Designing a minibinder against an Hpt domain-containing protein

The target was an Hpt domain-containing protein from Calditrichota, or possibly one domain of it: MHDTIIDQQELMERIGGDMELLEELLELFEEDYPELLASIQHAIEIQDGESLKRSAHTLKGAVGNFAALKAHALAFELEKKGEAGDFSDASTLLTQLESAIHEFKDALKALAPSV

The starting binder was: SEEEEEEEEEEIKRRLRREILRIIKILLEYKAYLQYEYSDDDPLFIRLEKLLRRAIELYRRAREPDADTEEILEEIRELKPAVKELIEEIERRQ

Backbone model:
Amino acid sequence: MHDTIIDQQELMERIGGDMELLEELLELFEEDYPELLASIQHAIEIQDGESLKRSAHTLKGAVGNFAALKAHALAFELEKKGEAGDFSDASTLLTQLESAIHEFKDALKALAPSV
Amino acid sequence: SEEEEEEEEEEIKRRLRREILRIIKILLEYKAYLQYEYSDDDPLFIRLEKLLRRAIELYRRAREPDADTEEILEEIRELKPAVKELIEEIERRQ
């Protein structure tokens, strides 16, 4: 159970403290993640384990860009469920993942002050 | 006209920065994958770190107002095959 929203030290090390780069990576994530969440939701609805595994794996990598430990762990749980063909609690995990994504996006915006 | 040429050059610079940004994005995604599946001592992780550092430095250079677009493009041409080779090797482990 990881409650850490973002590992800030790891994030800053990965991007070399470059806040403009961080903002641009976040913009790319904002463009991409809704389709990934929709793909995960669809895979759960039709109980397609391979599709769930692949979509969750992609989203896991995407949130990993930001050292978003909580979101990463939730995406990893969905990936493992897809690999196992186990859809128990998958919808609950997806809801938690979506909430964790909003949390880390808010945390990133606090690191990049508006002005 | 000079205005049209300046707009074309800025569009080229924007496309180069975007291309580098996509390289950084994919390297970060695979870095997260390797960190959870393998150790930090793995040769693939070390190669990835070097490429990521190169890509971030190249991105910063590409943001400079006086960026040399020909130099940036040449660095992208070297970087892309190295990234592709790394990703293919990571995928072979799966």
């Amino acid at each position: 159970m990881h409650d850490t929203i973002i590992d800030q030290q790891e994030l800053m090390e990965r991007i070399g403290g470059d806040m403009e780069l961080l903002e641009e990576l976040l913009e790319l994530f904002e463009e991409d993640y809704p389709e990934l969440l929709a793909s995960i939701q669809h895979a759960i609805e039709i109980q397609d384990g391979e599709s769930l595994k692949r979509s969750a794996h992609t989203l896991k990598g995407a949130v990993g860009n930001f050292a978003a430990l909580k979101a990463h762990a939730l995406a990893f749980e969905l990936e493992k469920k897809g690999e196992a063909g186990d859809f128990s609690d998958a919808s609950t995990l997806l809801t938690q993942l979506e909430s964790a994504i909003h949390e880390f996006k808010d945390a990133l915006k606090a690191l990049a002050p508006s002005v | 006209s000079e205005e049209e040429e300046e707009e074309e050059e800025e569009e080229i610079k924007r496309r180069l920065r975007r291309e580098i940004l996509r390289i950084i994005k994919i390297l970060l995604e695979y870095k997260a994958y390797l960190q959870y599946e393998y150790s930090d001592d793995d040769p693939l992780f070390i190669r990835l770190e070097k490429l990521l550092r190169r890509a971030i430095e190249l991105y910063r250079r590409a943001r400079e107002p006086d960026a040399d677009t020909e130099e940036i493009l040449e660095e992208i041409r070297e970087l892309k095959p190295a990234v592709k080779e790394l990703i293919e090797e990571i995928e072979r482990r799966q």

All structures and binding outcomes described here were computed, not measured.

The first variant carried L21→A + E29→L + I56→H. In the starting binder, L21 on helix 1 lay against target E24, L25 and L28, while E29 touched target G61 and A62 and made a backbone hydrogen bond with target N65. On helix 2, I56 rested on target L21. In the computational screen, the combination was predicted to strengthen binding, and it became the parent sequence. A21 touched only target E24, L29 kept target G61 and N65, and H56 met target I15 and hydrogen-bonded to the backbone of target R14. Binder R18 and K25 gained polar contacts, while Q35, Y59 and R60 lost hydrogen bonds. This variant alone could not apportion the credit.

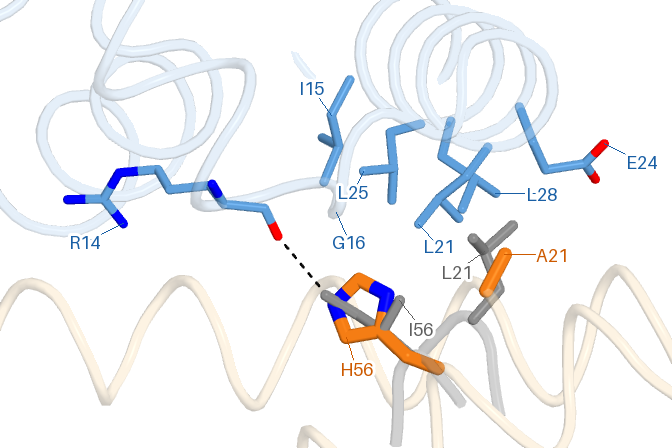
Binder L21→A and I56→H near target R14, I15, L21 and E24, with old side chains gray, new ones orange and target residues blue. The close-ups each come from a single predicted structure, whose polar contacts are dashed; the description keeps to bonds found in a majority of the models.

A21→L restored leucine where alanine touched target E24. Carrying it, the binder formed a weaker predicted interaction than the parent sequence. Leucine regained target L25 and L28, but binder R18 lost its salt bridges to target E24 and E27, and K25 its backbone hydrogen bond with target N65. Alanine was kept; its small size probably let these neighbors reach their partners.

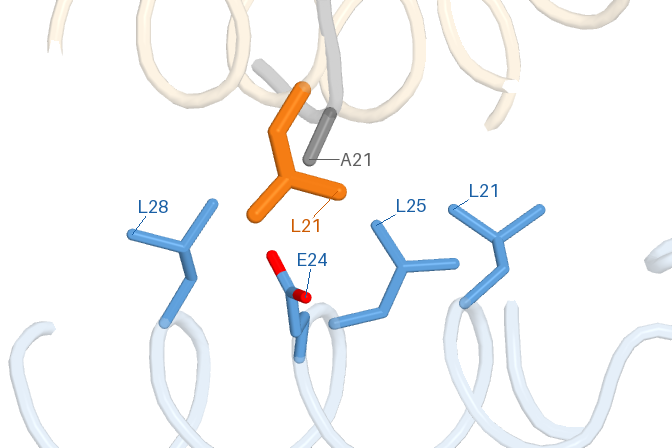
Binder A21→L beside target L21, E24, L25 and L28.

L28→A shortened a helix 1 side chain that lay against target R14. This variant was expected to bind worse. Alanine only grazed target R14 and N65, suggesting that the position needed more nonpolar bulk.

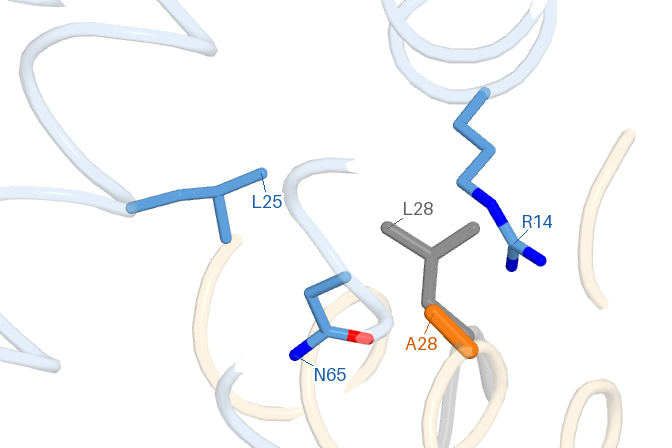
Binder L28→A beside target R14, L25 and N65.

L28→M replaced the same leucine, against target R14, with a flexible, unbranched side chain. The change was predicted to leave binding about unchanged, and leucine stayed. Methionine contacted target R14 and N65, although binder L29 and H56 lost their hydrogen bonds to the target. Its similar size and hydrophobicity apparently made it an adequate substitute.

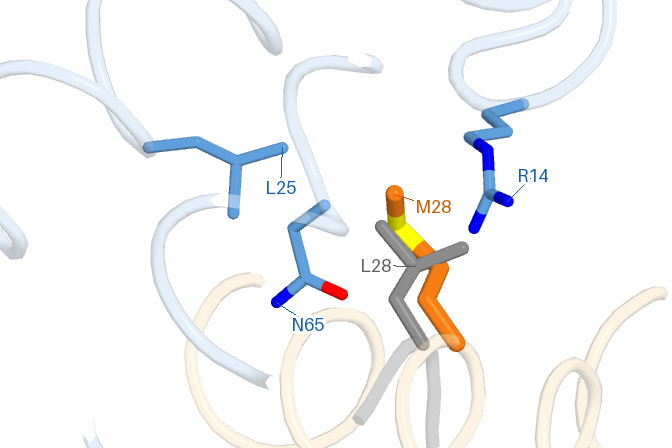
Binder L28→M beside target R14, L25 and N65.

L29→H + A32→E altered helix 1 where L29 contacted target G61 and N65 and A32 grazed target R14. The modelled interaction roughly matched that of the parent sequence, and neither change was kept. E32 formed a salt bridge with target R14 and a hydrogen bond with target H72, whereas H29 made only glancing contacts. A gain at one position may have offset a loss at the other.

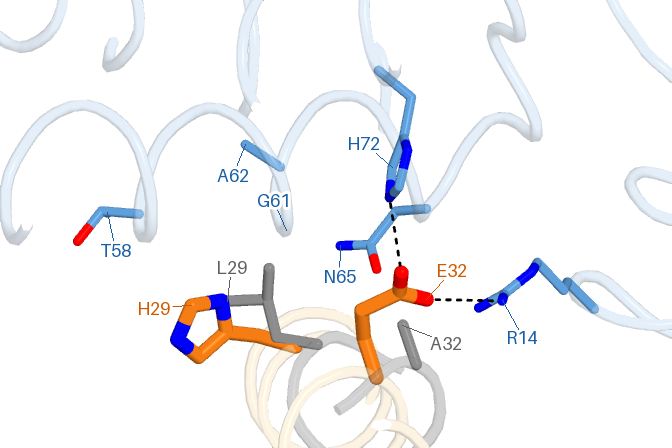
Binder L29→H and A32→E near target R14, G61, N65 and H72.

R18→N + A21→L + Y36→D also fell on helix 1. R18 formed salt bridges with target E24, E27 and E31 and lay on target L28, A21 touched target E24, and Y36 had no stable partner. The variant was predicted to bind far worse. No reliable bound arrangement emerged, so new contacts could not be assigned. Removing the arginine plausibly compounded the cost already seen for leucine at position 21.

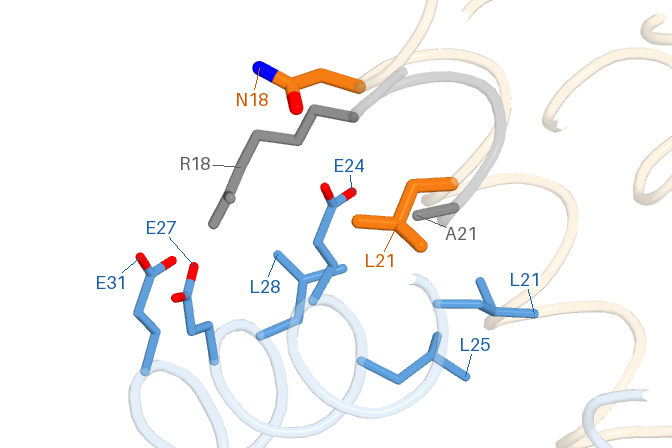
Binder R18→N and A21→L with target E24, E27, L28 and E31.

On helix 2, Y59→F + R63→K replaced a tyrosine that touched target L21 and an arginine that paired with target D18 and E20. The screen predicted much stronger binding, and this variant became the parent sequence. F59 lay against target D18, E20, L21 and E24, while K63 touched target D18 and E20 but kept only the salt bridge to D18. Losing the hydroxyl may have let the ring settle more fully, although neither change was tested alone.

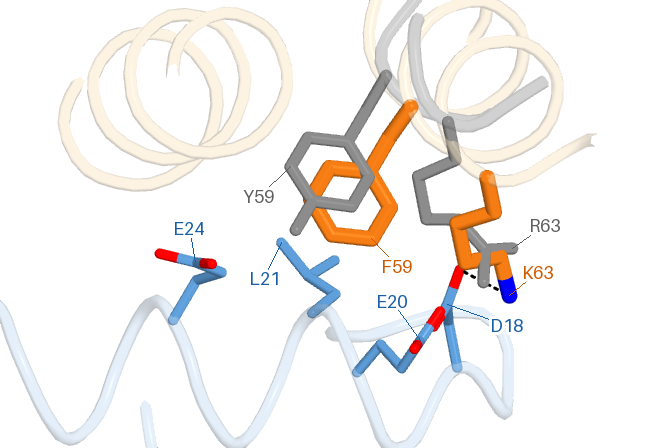
Binder Y59→F and R63→K beside target D18, E20, L21 and E24.

R18→K + L28→Q replaced the arginine bridging target E24, E27 and E31 and the leucine now touching target R14 and N65. The computed interaction was far weaker than that of the parent sequence. K18 lay on target L28 and paired only with target E31, while Q28 touched target R14 and hydrogen-bonded to its backbone. Lysine's compact charged tip probably could not span the glutamates as arginine's broad guanidinium group had, though glutamine may have shared the blame.

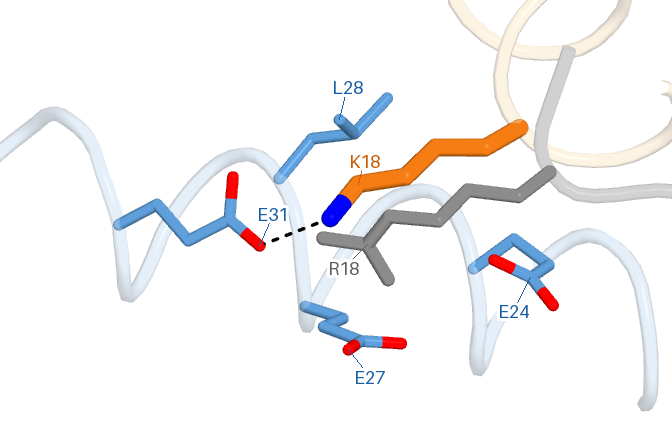
Binder R18→K beside target E24, E27, L28 and E31.

R17→E + I24→L + F59→V involved helices 1 and 2. R17 grazed target E24, I24 touched target L21, and F59 covered target D18, E20, L21 and E24. The variant was expected to bind far worse. The binder adopted a different pose, with E17 lacking a stable partner, L24 on target I15 and V59 just reaching target E13. Loss of the ring was a plausible cause, as was the added negative charge near an acidic surface.

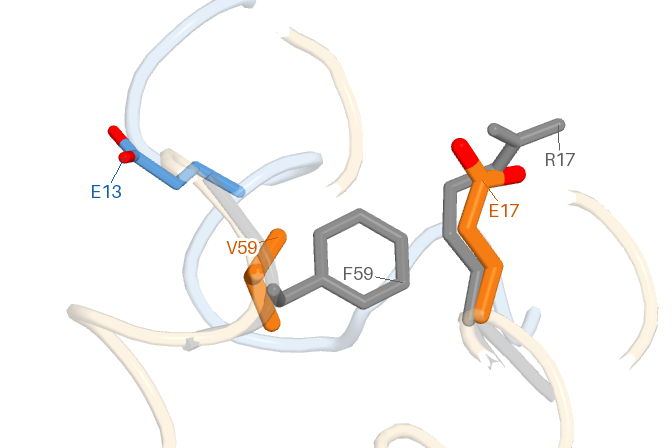
Binder F59→V and R17→E with target E13, the old binder superimposed on the new pose.

L28→Q was then made alone, at the leucine contacting target R14 and N65. It was predicted to weaken binding. Glutamine hydrogen-bonded to the backbone of target R14 but gave up leucine's packing, and binder K25 lost its backbone bond with target N65. A polar contact seemed a poor exchange for nonpolar bulk here.

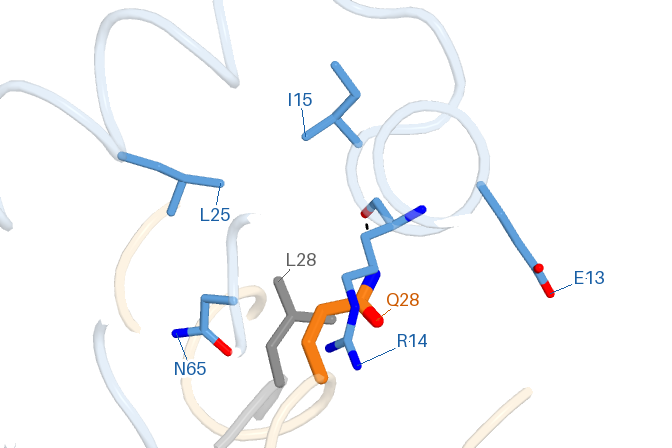
Binder L28→Q near target R14, I15, L25 and N65.

I24→M + F59→A changed the isoleucine on target L21 and the ring covering that same leucine and its acidic neighbors. With these changes, the modelled interaction was far weaker than that of the parent sequence. M24 still touched target L21, but A59 held no lasting contact, which pointed to the missing ring as the likelier cause.

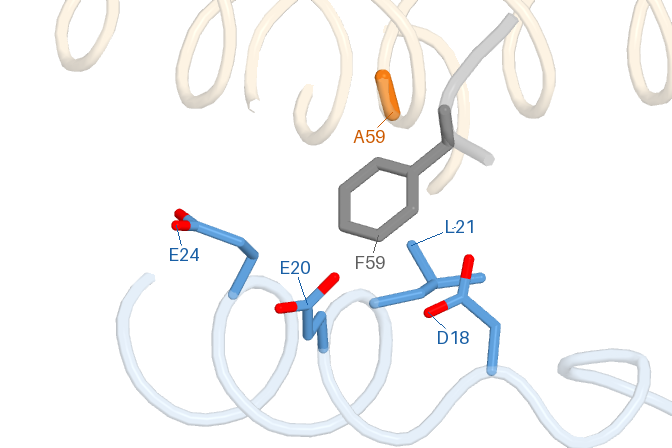
Binder F59→A with target D18, E20, L21 and E24.

F59→M exchanged only the ring lying on target D18, E20, L21 and E24. This variant was predicted to bind far worse. Methionine merely brushed target D18 and L21. Hydrophobicity alone thus appeared insufficient, perhaps because a flexible chain could not reproduce a broad, flat aromatic face.

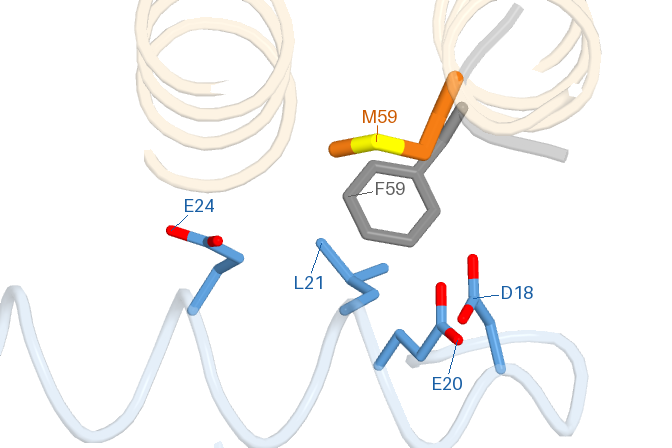
Binder F59→M with target D18, E20, L21 and E24.

F59→W placed a larger ring on the same patch around target L21. The computation indicated weaker binding. Tryptophan kept contact with target E20, L21 and E24 and hydrogen-bonded to target D18. The penalty was smaller than for methionine, suggesting that the patch favored an aromatic ring but fitted phenylalanine better.

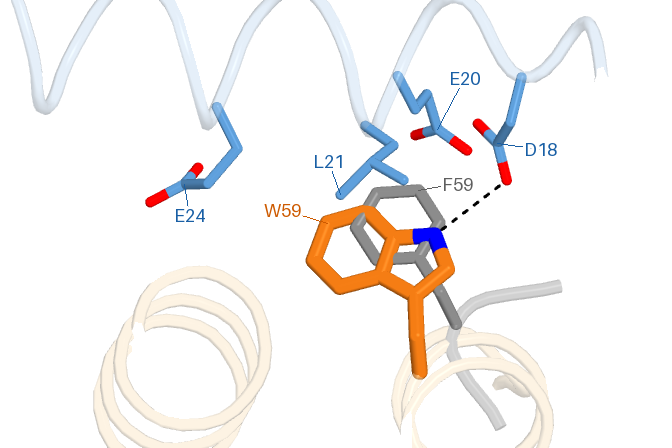
Binder F59→W with target D18, E20, L21 and E24.

R18→M put a long, neutral side chain where arginine paired with target E24, E27 and E31. The predicted interaction was far weaker than that of the parent sequence. Methionine scarcely reached target E24, the salt bridges vanished, and binder K25 lost its backbone bond with target N65. Made alone, this change supported the inference that charge pairing by R18 anchored helix 1.

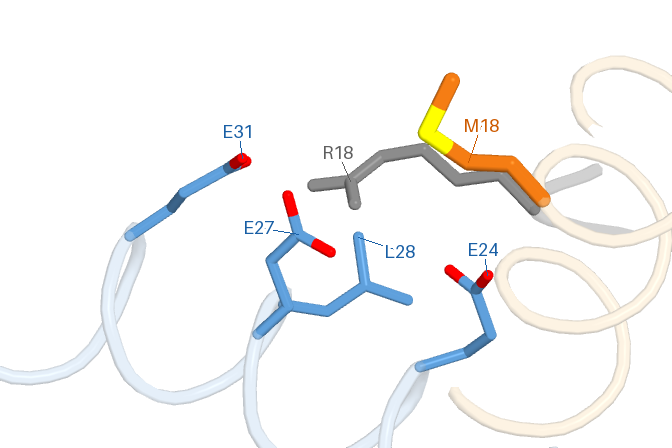
Binder R18→M beside target E24, E27, L28 and E31.

K25→I replaced a helix 1 lysine that lay on target L28, paired with target D32 and made a backbone hydrogen bond with target N65. The variant was expected to bind worse. Isoleucine contacted target L25 and L28 but lost the polar interactions, and binder R18 no longer paired with target E24. The added nonpolar contact apparently did not repay these losses.

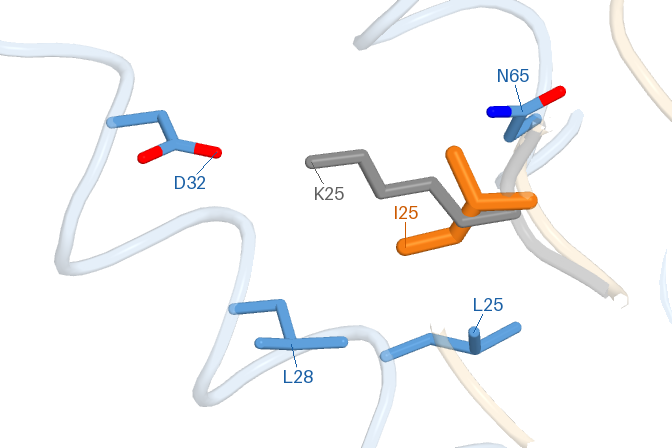
Binder K25→I beside target L25, L28, D32 and N65.

R17→K + F59→L changed the arginine that grazed target E24 and the ring on target D18, E20, L21 and E24. The pair was predicted to weaken binding greatly. K17 gained a salt bridge with target E20, but L59 touched only target L21. As with the other nonaromatic residues at position 59, the shrunken contact was the likely cost, and the new charge pair did not seem to cover it.

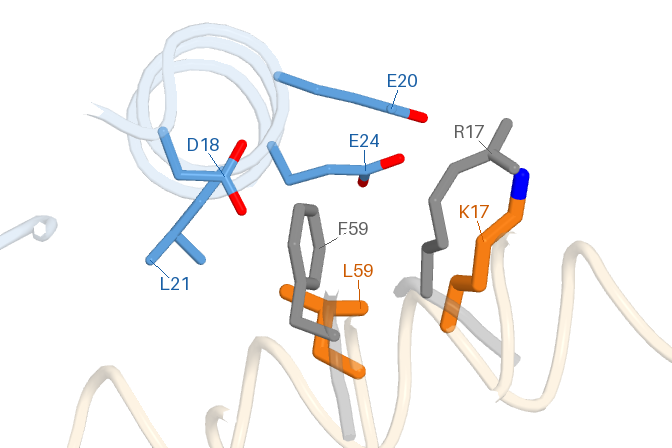
Binder F59→L and R17→K with target D18, E20, L21 and E24.

K25→R put a different basic group in place of the lysine contacting target L28, D32 and N65. Carrying it, the binder formed a stronger computed interaction than the parent sequence, and the change was kept. Arginine had the same partners, so the contacts alone did not explain the gain. Its longer reach may have improved the salt bridge with target D32.

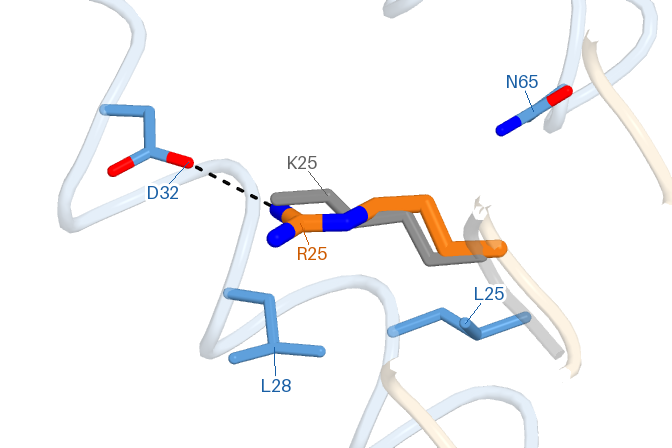
Binder K25→R beside target L25, L28, D32 and N65.

A32→D added an acid to helix 1, where alanine now had no stable target contact. This variant was expected to bind better and became the parent sequence. Aspartate made a salt bridge with target R14, the likely source of the gain. Glutamate had made that bridge earlier, when the accompanying L29→H may have masked a benefit.

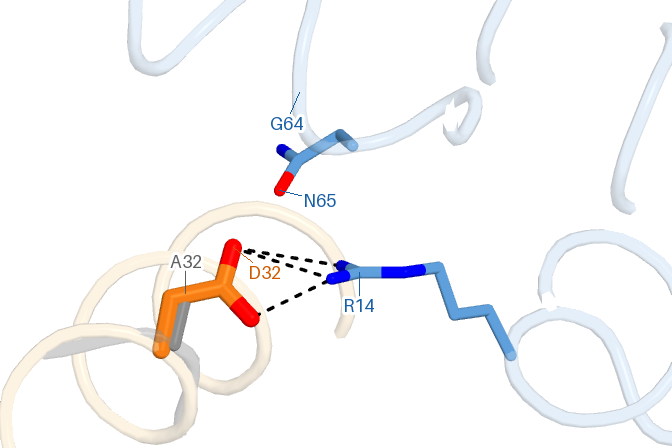
Binder A32→D beside target R14, G64 and N65.

E5→S + D40→E + I76→V altered helix 1, a loop and helix 3, respectively, at residues with no lasting contact with the target. The combination was predicted to leave binding about unchanged and was not kept. None of the new residues found a stable partner either, which probably explained the lack of effect.

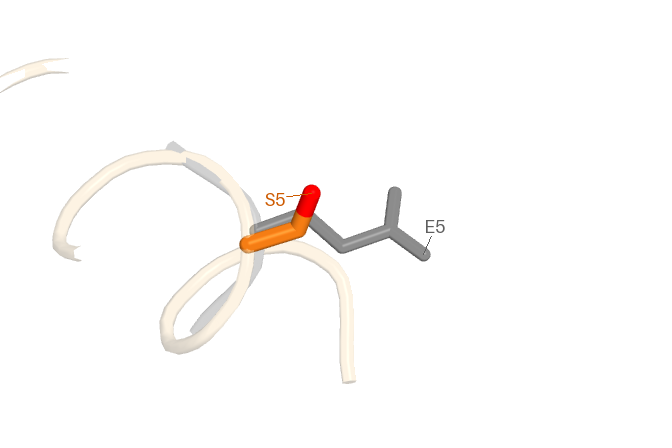
Binder E5→S, with no target residue near enough to be drawn.

The best design overall was the A32→D variant, which differed from the starting binder by L21→A + K25→R + E29→L + A32→D + I56→H + Y59→F + R63→K. It was predicted to bind far better than the starting binder, and its interface was modelled with confidence.

Its sequence was: SEEEEEEEEEEIKRRLRREIARIIRILLLYKDYLQYEYSDDDPLFIRLEKLLRRAHELFRRAKEPDADTEEILEEIRELKPAVKELIEEIERRQ

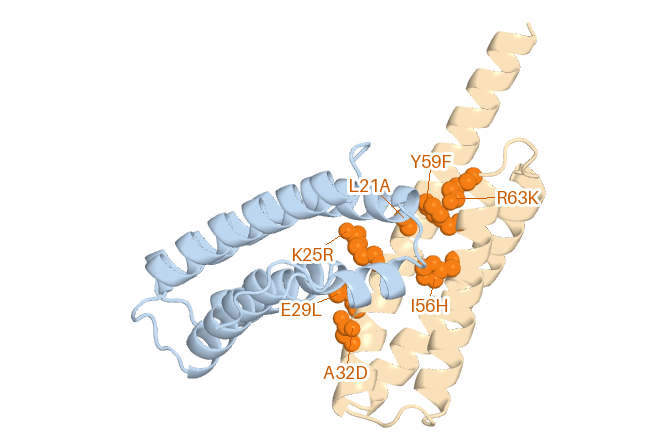
The whole final complex, with the target pale blue, the binder pale orange and the side chains that differed from the start shown as orange spheres.

Taken together, the predictions favored a binder that met this largely acidic surface with well-placed positive charges and covered its exposed leucines. Binder positions 18 and 59 were the most sensitive of those tried. Position 18 called for arginine, which spanned target E24, E27 and E31, and position 59 for phenylalanine, which lay across target L21 and its acidic neighbors. The predictions also favored arginine at binder position 25, facing target D32, and aspartate at binder position 32, facing target R14. Alanine suited binder position 21, and leucine or methionine suited position 28. Binder L29, H56 and K63 contacted the target in the best design, but their separate contributions were not established.

The predictions argued against replacing binder R18, even in a variant that kept the charge as lysine, and against nonaromatic side chains at position 59, where tryptophan also fell short. They likewise disfavored leucine at binder position 21, isoleucine at 25, and alanine or glutamine at 28. At positions 21 and 25, extra nonpolar contact appeared not to pay when it displaced salt bridges to the target.